Interviewer: How can a small protein grip a surface where tryptophan, proline and leucine lie among charged side chains and exposed backbone? Our target is an archaeal periplasmic copper-binding protein NosD beta helix domain-containing protein.

Target sequence: MRIDPGLGNRHCEGPVYPSNAPVYKSGSYWGIAMGLCSNSLFKYNVIKNNDYAFWIQGSRGNTLYLNDIIGNTAAFDKVTDLGMSFTEQNNTWDNGWGKGNYWSDYQGQDTNGDWIGDTNLPHNGVDNYPLMGPYN

Starting minibinder, 82 residues: MSEEFKKVLENMSPKARKLFEFLKERRRKNPHAPPGLGSALIEKKNGKYVAVLRFDGEKEIVYETDDWDRVRAVLRELWRAV

This is the structural model for those sequences.
Amino acid sequence: MRIDPGLGNRHCEGPVYPSNAPVYKSGSYWGIAMGLCSNSLFKYNVIKNNDYAFWIQGSRGNTLYLNDIIGNTAAFDKVTDLGMSFTEQNNTWDNGWGKGNYWSDYQGQDTNGDWIGDTNLPHNGVDNYPLMGPYN
Amino acid sequence: MSEEFKKVLENMSPKARKLFEFLKERRRKNPHAPPGLGSALIEKKNGKYVAVLRFDGEKEIVYETDDWDRVRAVLRELWRAV
Repeated sequence: MRIDPGLGNRHCEGPVYPSNAPVYKSGSYWGIAMGLCSNSLFKYNVIKNNDYAFWIQGSRGNTLYLNDIIGNTAAFDKVTDLGMSFTEQNNTWDNGWGKGNYWSDYQGQDTNGDWIGDTNLPHNGVDNYPLMGPYN
Repeated sequence: MSEEFKKVLENMSPKARKLFEFLKERRRKNPHAPPGLGSALIEKKNGKYVAVLRFDGEKEIVYETDDWDRVRAVLRELWRAV
């Protein structure tokens, strides 16, 4: 994960801290584990072939976009009530200008040719602007 | 350790305390295992936030508050302990 100079420091206080630099994370139980993360930016990560792409607990106000989420067994580890309603934890899964993430299990259509999915939204309950192909 | 967390520990039910001690021992025996398996979490119950100890289907509420920042602080301390 690259730190954006305009966003300040990332802040996670959980038992597993995500890297502050973009990561290639593969073959793990959790791709990215977000514990008590606030106001943090997650972009340019490749999260591939893990049991779960994300574990998210106590984490609100974060922004996640332009990540490649590929071939994981499941998108989210749903062991928490906040996991079942984590889309309501006030996290943003796009950049605010119409670009979300690439998810290899997205099967929607790009009906206007802009490389952003337009159907079957929100993908995984969170992403209104899934990319039609990997960004990284 | 915060004063609020000391009260959390003092006020645990006997069942919650047994689960807490089990989780601490489990972590000590296997320090390289992924964290979060059978650990602490936040839930929402009856309009309030609760901090919960959990392992393999067992759940014990150890703290309840209306205040998101307080429950987060308790969770942080629980995660440091288990």

Designer: It has to cover nonpolar groups while finding partners for polar ones that lose their water. Every structure and outcome here comes from a computed assessment of the interface, not from measurement.

Interviewer: Take the binder edits Ile42→Lys, in the first strand, and Arg72→Phe, in the third helix. What happens?

Designer: The starting design has no reliable placement on the target, so its contacts are unknown. This mutant is disfavored by the calculation. It has no reliable placement either, leaving the result unexplained.

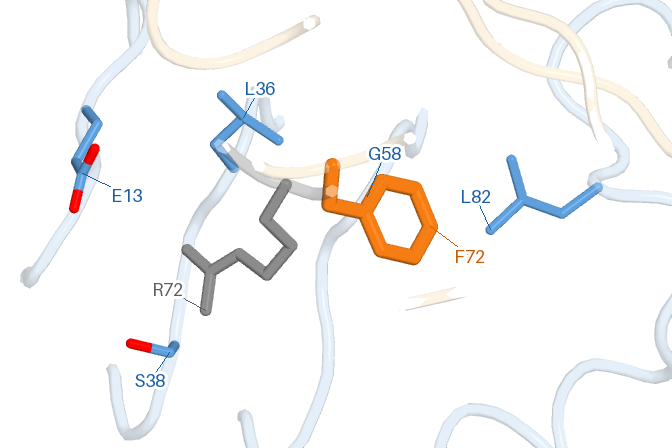
Arg72→Phe with target Glu13, Leu36 and Gly58; old side chains are gray, new ones orange and target residues blue. Here and below, any dashes link polar atoms that lie close in one sampled model; only those that persist from model to model count as bonds in the text.

Interviewer: And Arg54→Gln, in the second strand?

Designer: Predicted binding is essentially unchanged. Gln54 only grazes target Val79, and the starting design stays.

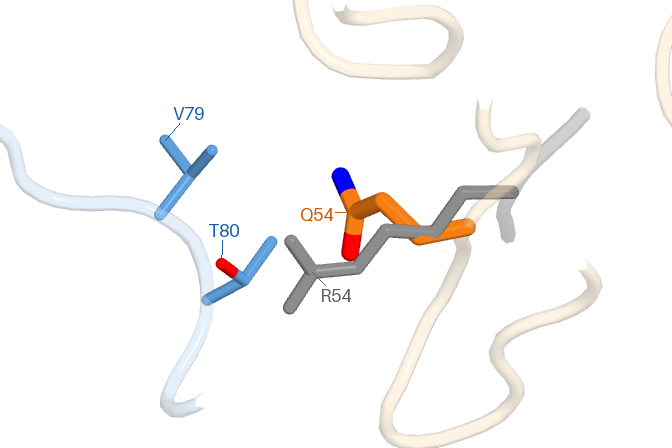
Arg54→Gln with target Val79 and Thr80.

Interviewer: What about the loop edits Gly36→Leu and Leu37→Asp, with Ile42→Val and Arg54→Lys?

Designer: They are predicted to weaken binding. No dependable arrangement emerges to show why.

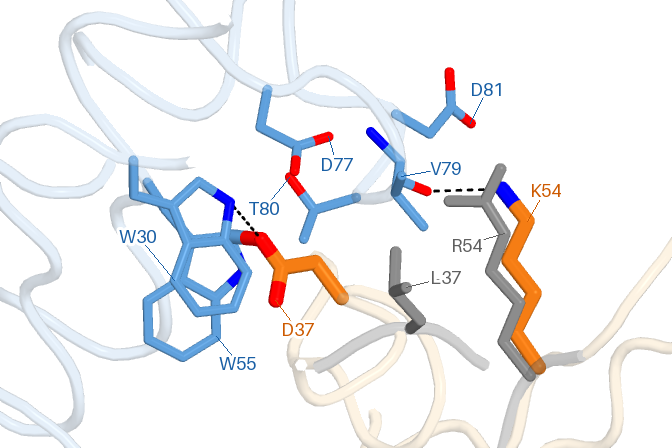
Leu37→Asp and Arg54→Lys with target Trp30, Trp55 and Asp77.

Interviewer: And Ile42→Leu, Asp56→Lys in a loop, and Arg76→Lys and Trp79→Phe in the third helix?

Designer: The modelled interface improves greatly, making this the best design so far. Phe79 lies against target Gly14, Pro15, Gly35, Leu36 and Trp55. Lys76 touches target Leu36 and forms a salt bridge with target Glu13. Leu42 makes a backbone hydrogen bond to target Gln57, while Lys56 has no lasting partner. The target's glycines plausibly leave room for a flat ring, but no single edit can take the credit. All four carry forward.

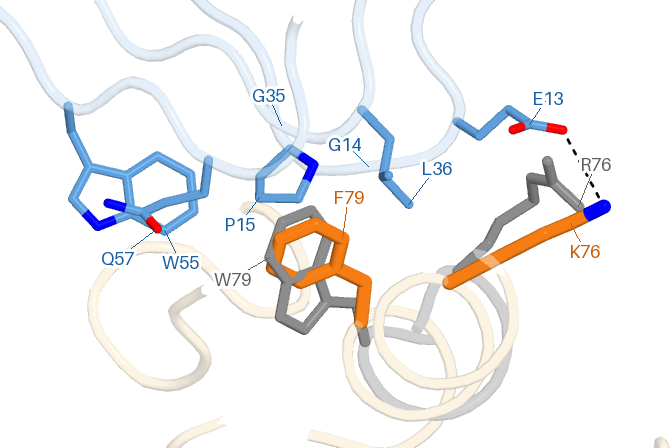
Trp79→Phe and Arg76→Lys with target Glu13, Pro15, Leu36 and Trp55.

Interviewer: On that design, what do Lys44→Met, Lys45→Leu, Leu75→Tyr and Phe79→Val do?

Designer: In the first strand, Lys44 pairs backbones with target Ser85, and Lys45 hydrogen-bonds to the backbone of target Leu82. Leu75 joins Phe79 on target Leu36. The calculation strongly disfavors this mutant, and its placement becomes uncertain. Valine may be too small to replace the ring, though the other edits could contribute.

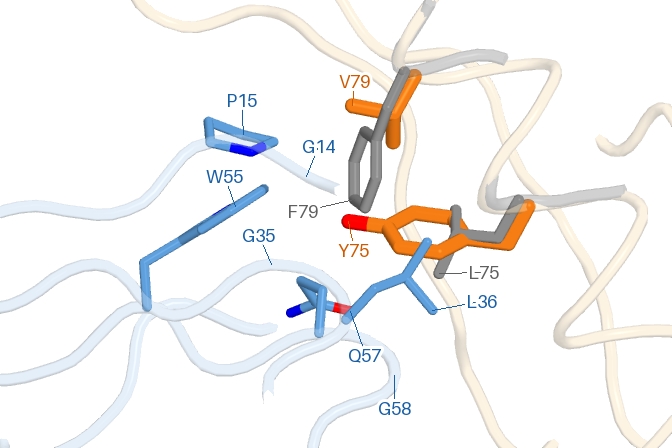
Phe79→Val and Leu75→Tyr with target Pro15, Leu36 and Trp55.

Interviewer: What about Leu42→Lys alone?

Designer: Leu42 supplies that backbone bond to target Gln57. Predicted binding weakens sharply, with no settled binding mode. Lysine has the same backbone, so the side chain probably matters, perhaps because a nonpolar one holds the strand in position.

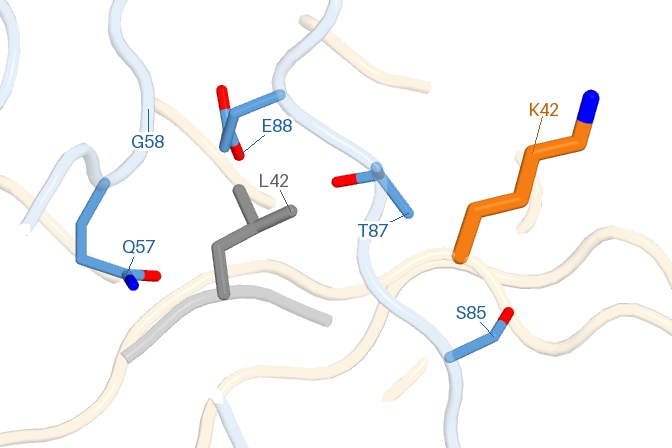
Leu42→Lys with target Gln57, Gly58 and Ser85.

Interviewer: And Gly36→Asp?

Designer: This loop glycine brushes target Pro15 and Trp55. The modelled interface deteriorates. Asp36 finds no steady partner and the binder shifts, losing Glu43's packing on target Val79, Arg54's salt bridge to target Asp77 and Lys59's contact with target Asp81. The loop may need glycine's small size or flexibility.

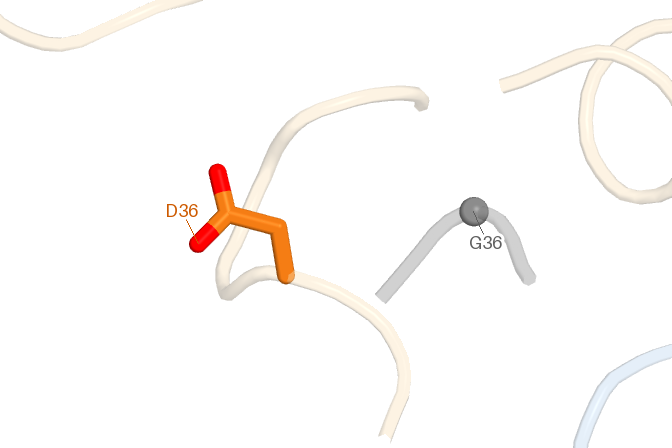
Gly36→Asp, with no target residue near enough to draw.

Interviewer: How do Ala40→Pro and Lys76→Arg fare?

Designer: Ala40, in the first strand, lightly touches target Trp55 and Gln57, and Lys76 pairs with target Glu13. The mutant is heavily disfavored by the calculation and cannot be placed reliably. Proline lacks a backbone amide hydrogen and may disrupt the strand, but arginine could share the blame.

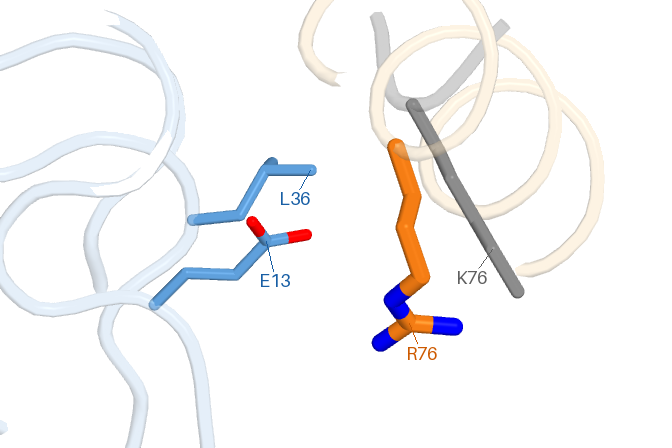
Lys76→Arg with target Glu13 and Leu36.

Interviewer: What of Glu43→Gln, Lys45→Phe, Arg54→Lys and Leu75→Gly?

Designer: Glu43 and Lys45 hydrogen-bond to the target backbone at Val79 and Leu82, Arg54 pairs with target Asp77, and Leu75 covers target Leu36. Binding is predicted to weaken greatly, and no clear docking remains. Lost polar contacts or a helix loosened by glycine could be responsible.

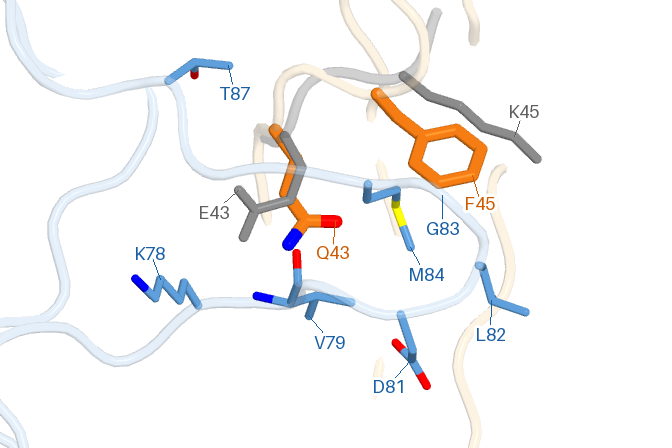
Glu43→Gln and Lys45→Phe with target Val79, Leu82 and Met84.

Interviewer: And Pro34→Val with Phe79→Arg?

Designer: Loop residue Pro34 rests on target Pro15, part of the patch Phe79 covers. The modelled interface deteriorates severely, leaving no trustworthy contacts. A charge on that nonpolar patch is probably costly, although the two edits cannot be separated.

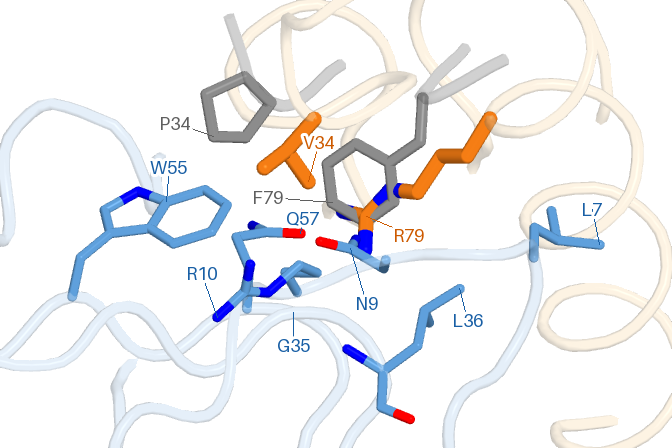
Phe79→Arg and Pro34→Val with target Gly35, Leu36 and Trp55.

Interviewer: What about Leu37→Met and Lys45→Gln?

Designer: Leu37 nestles against target Pro15, Trp30 and Trp55, while Lys45 meets target Leu82, Gly83 and Met84. The calculation strongly disfavors the pair. The binder moves: Met37 reaches target Tyr29, Gln45 has no steady contact, and Lys44 gains a salt bridge to target Glu88 as Arg54 loses its own to target Asp77. Either original residue may help keep the binder aligned.

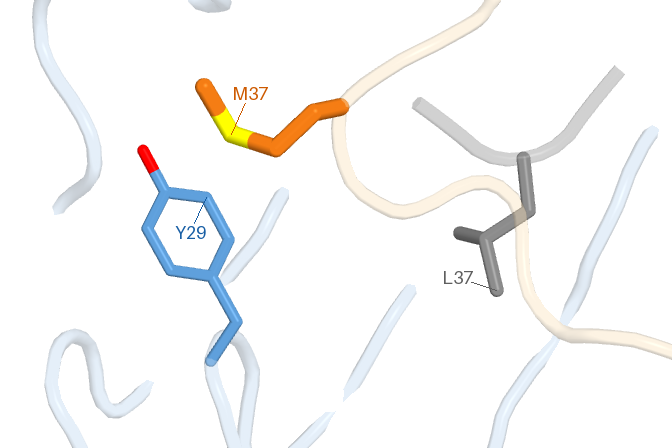
Leu37→Met with target Tyr29.

Interviewer: And Leu19→Ile with Phe22→Glu, in the second helix?

Designer: Neither original residue touches the target consistently. The edits are predicted to strengthen binding, and both are kept. The new residues make no steady contact either, though Glu43 gains a hydrogen bond to the backbone of target Thr87. The effect may be indirect, through the binder's fold.

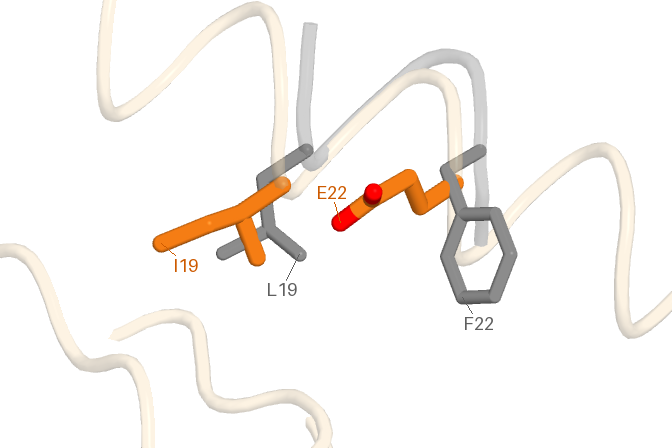
Leu19→Ile and Phe22→Glu, with no target residue near enough to draw.

Interviewer: What does Ala40→Val do?

Designer: Ala40 skims target Trp55 and Gln57. Valine is favored by the calculation and joins the best design so far. Its contacts are just as light, and Glu43's bond to target Thr87 disappears, so contacts don't explain the gain. Valine's preference for strands might.

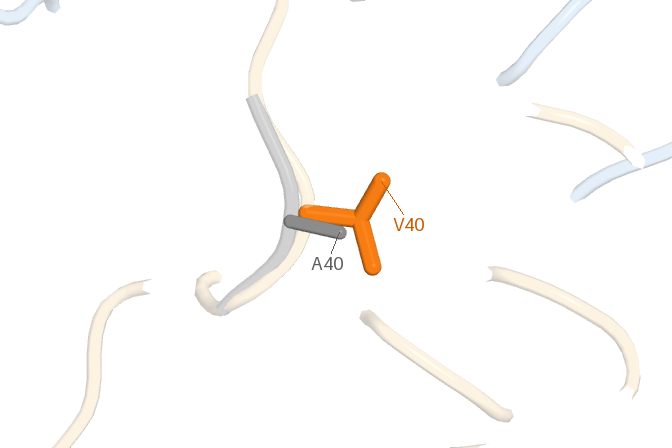
Ala40→Val, with no target residue close enough to show.

Interviewer: Further along that strand, how about Leu41→Met and Glu43→Thr?

Designer: Leu41 touches target Gln57. Glu43 lies against target Val79 and Met84 and hydrogen-bonds to the former's backbone. The modelled interface improves, and both edits carry forward. Met41 spans target Trp55, Gln57, Asp77, Lys78 and Val79, and Thr43 keeps glutamate's contacts, although Lys45 leaves target Gly83. Methionine's flexible reach may help, as may removing a negative charge near an acidic target loop.

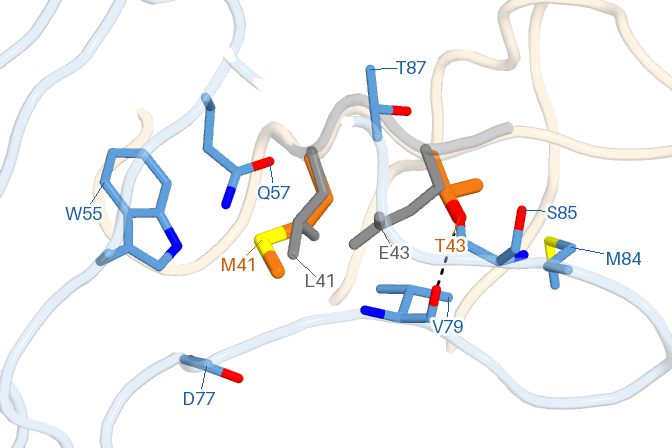
Glu43→Thr and Leu41→Met with target Trp55, Gln57, Val79 and Met84.

Interviewer: And Val40→Leu, Leu42→Gln, Thr43→Ser and Arg72→Val?

Designer: The three strand residues meet target Trp55, Gln57, Val79 and Met84, and Arg72 forms a salt bridge with target Glu13. Predicted binding falls steeply, and the binder's position becomes unclear. Valine cannot make that bridge, and the other edits may unsettle the strand.

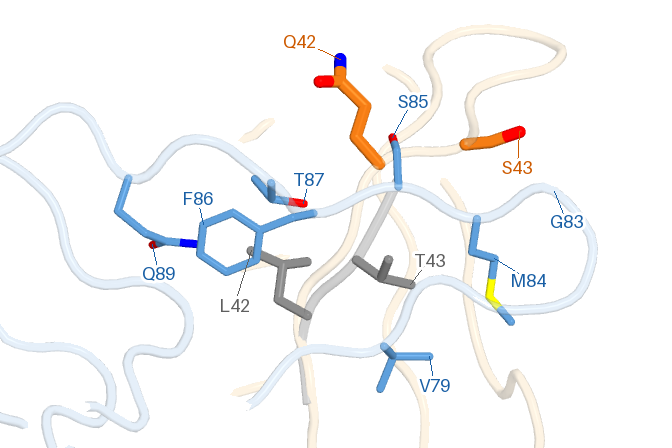
Leu42→Gln and Thr43→Ser with target Val79, Met84 and Ser85.

Interviewer: What about Pro34→Val, Gly38→Val, Tyr49→Ser and Arg72→His?

Designer: In the loop, Pro34 grazes target Pro15, and Gly38 target Trp30 and Trp55. Tyr49, in the second strand, hydrogen-bonds to target Arg60, and Arg72 pairs with target Glu13. This mutant is strongly disfavored by the calculation, with no credible placement. A crowded loop or lost polar partners could account for it.

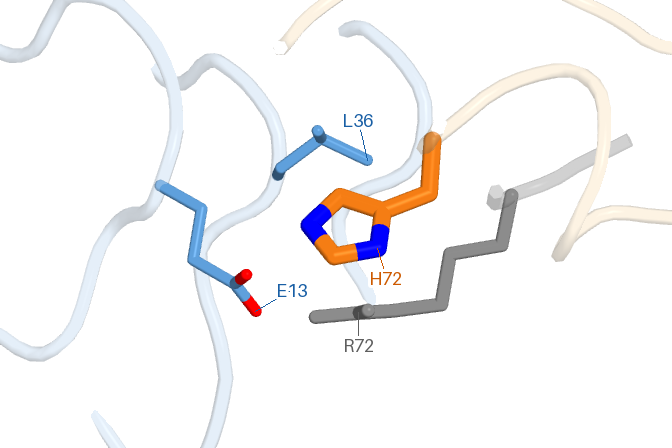
Arg72→His with target Glu13 and Leu36.

Interviewer: And Lys76→Arg with Phe79→Trp, restoring two starting residues?

Designer: Lys76 contacts target Glu13 and Leu36, beside the patch under Phe79. The modelled interface deteriorates greatly. Arg76 keeps the salt bridge but loses the packing, while Trp79 touches the same patch plus target Gln57. The larger side chains may fit less snugly, but such similar contacts hardly explain so large a drop.

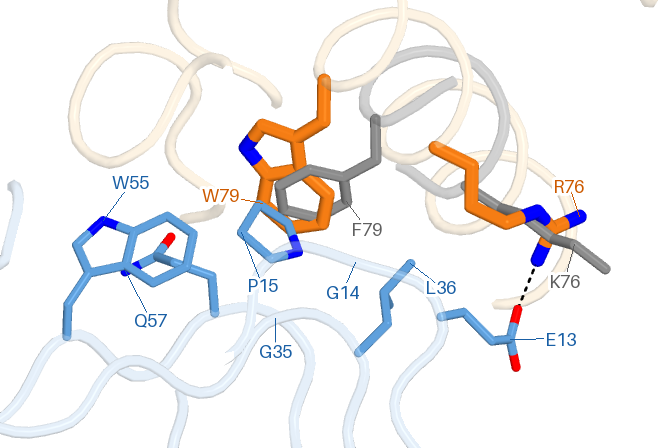
Phe79→Trp and Lys76→Arg with target Glu13, Leu36, Trp55 and Gln57.

Interviewer: Which design comes out best overall?

Designer: The one combining Leu19→Ile, Phe22→Glu, Ala40→Val, Leu41→Met, Ile42→Leu, Glu43→Thr, Asp56→Lys, Arg76→Lys and Trp79→Phe. Its interface is confidently modelled, and it is predicted to bind far better than the start.

Its sequence: MSEEFKKVLENMSPKARKIFEELKERRRKNPHAPPGLGSVMLTKKNGKYVAVLRFKGEKEIVYETDDWDRVRAVLKELFRAV

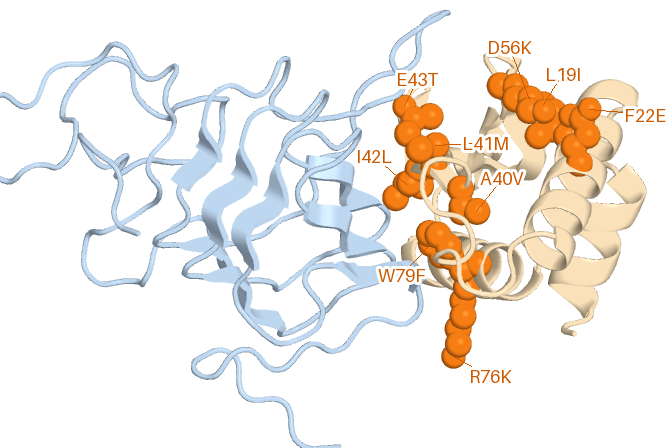
The whole complex, with the target pale blue, the binder pale orange and side chains that differ from the start as orange spheres.

Interviewer: So what does this target want from a binder?

Designer: On the helix, the predictions favor Phe79 over the target's Pro15, Leu36 and Trp55 patch, nonpolar Leu75 alongside, and positive Lys76 and Arg72 at target Glu13. Loop residue Leu37 covers target Trp30 and Trp55.

In the first strand, they favor Val40, a long nonpolar Met41, backbone bonds from Leu42 and Lys44 to target Gln57 and Ser85, and Thr43 hydrogen-bonding to target Val79. Nearby, Arg54 and Lys59 pair with target Asp77 and Asp81, while aromatic Tyr49 and Trp68 meet target Arg60.

The clearest things to avoid in the binder are lysine at 42 and aspartate at 36. Proline at 40, arginine at 76, replacements for Leu37 or Lys45, and valine, arginine or tryptophan at 79 also look unfavorable, but those predictions all come from combined edits.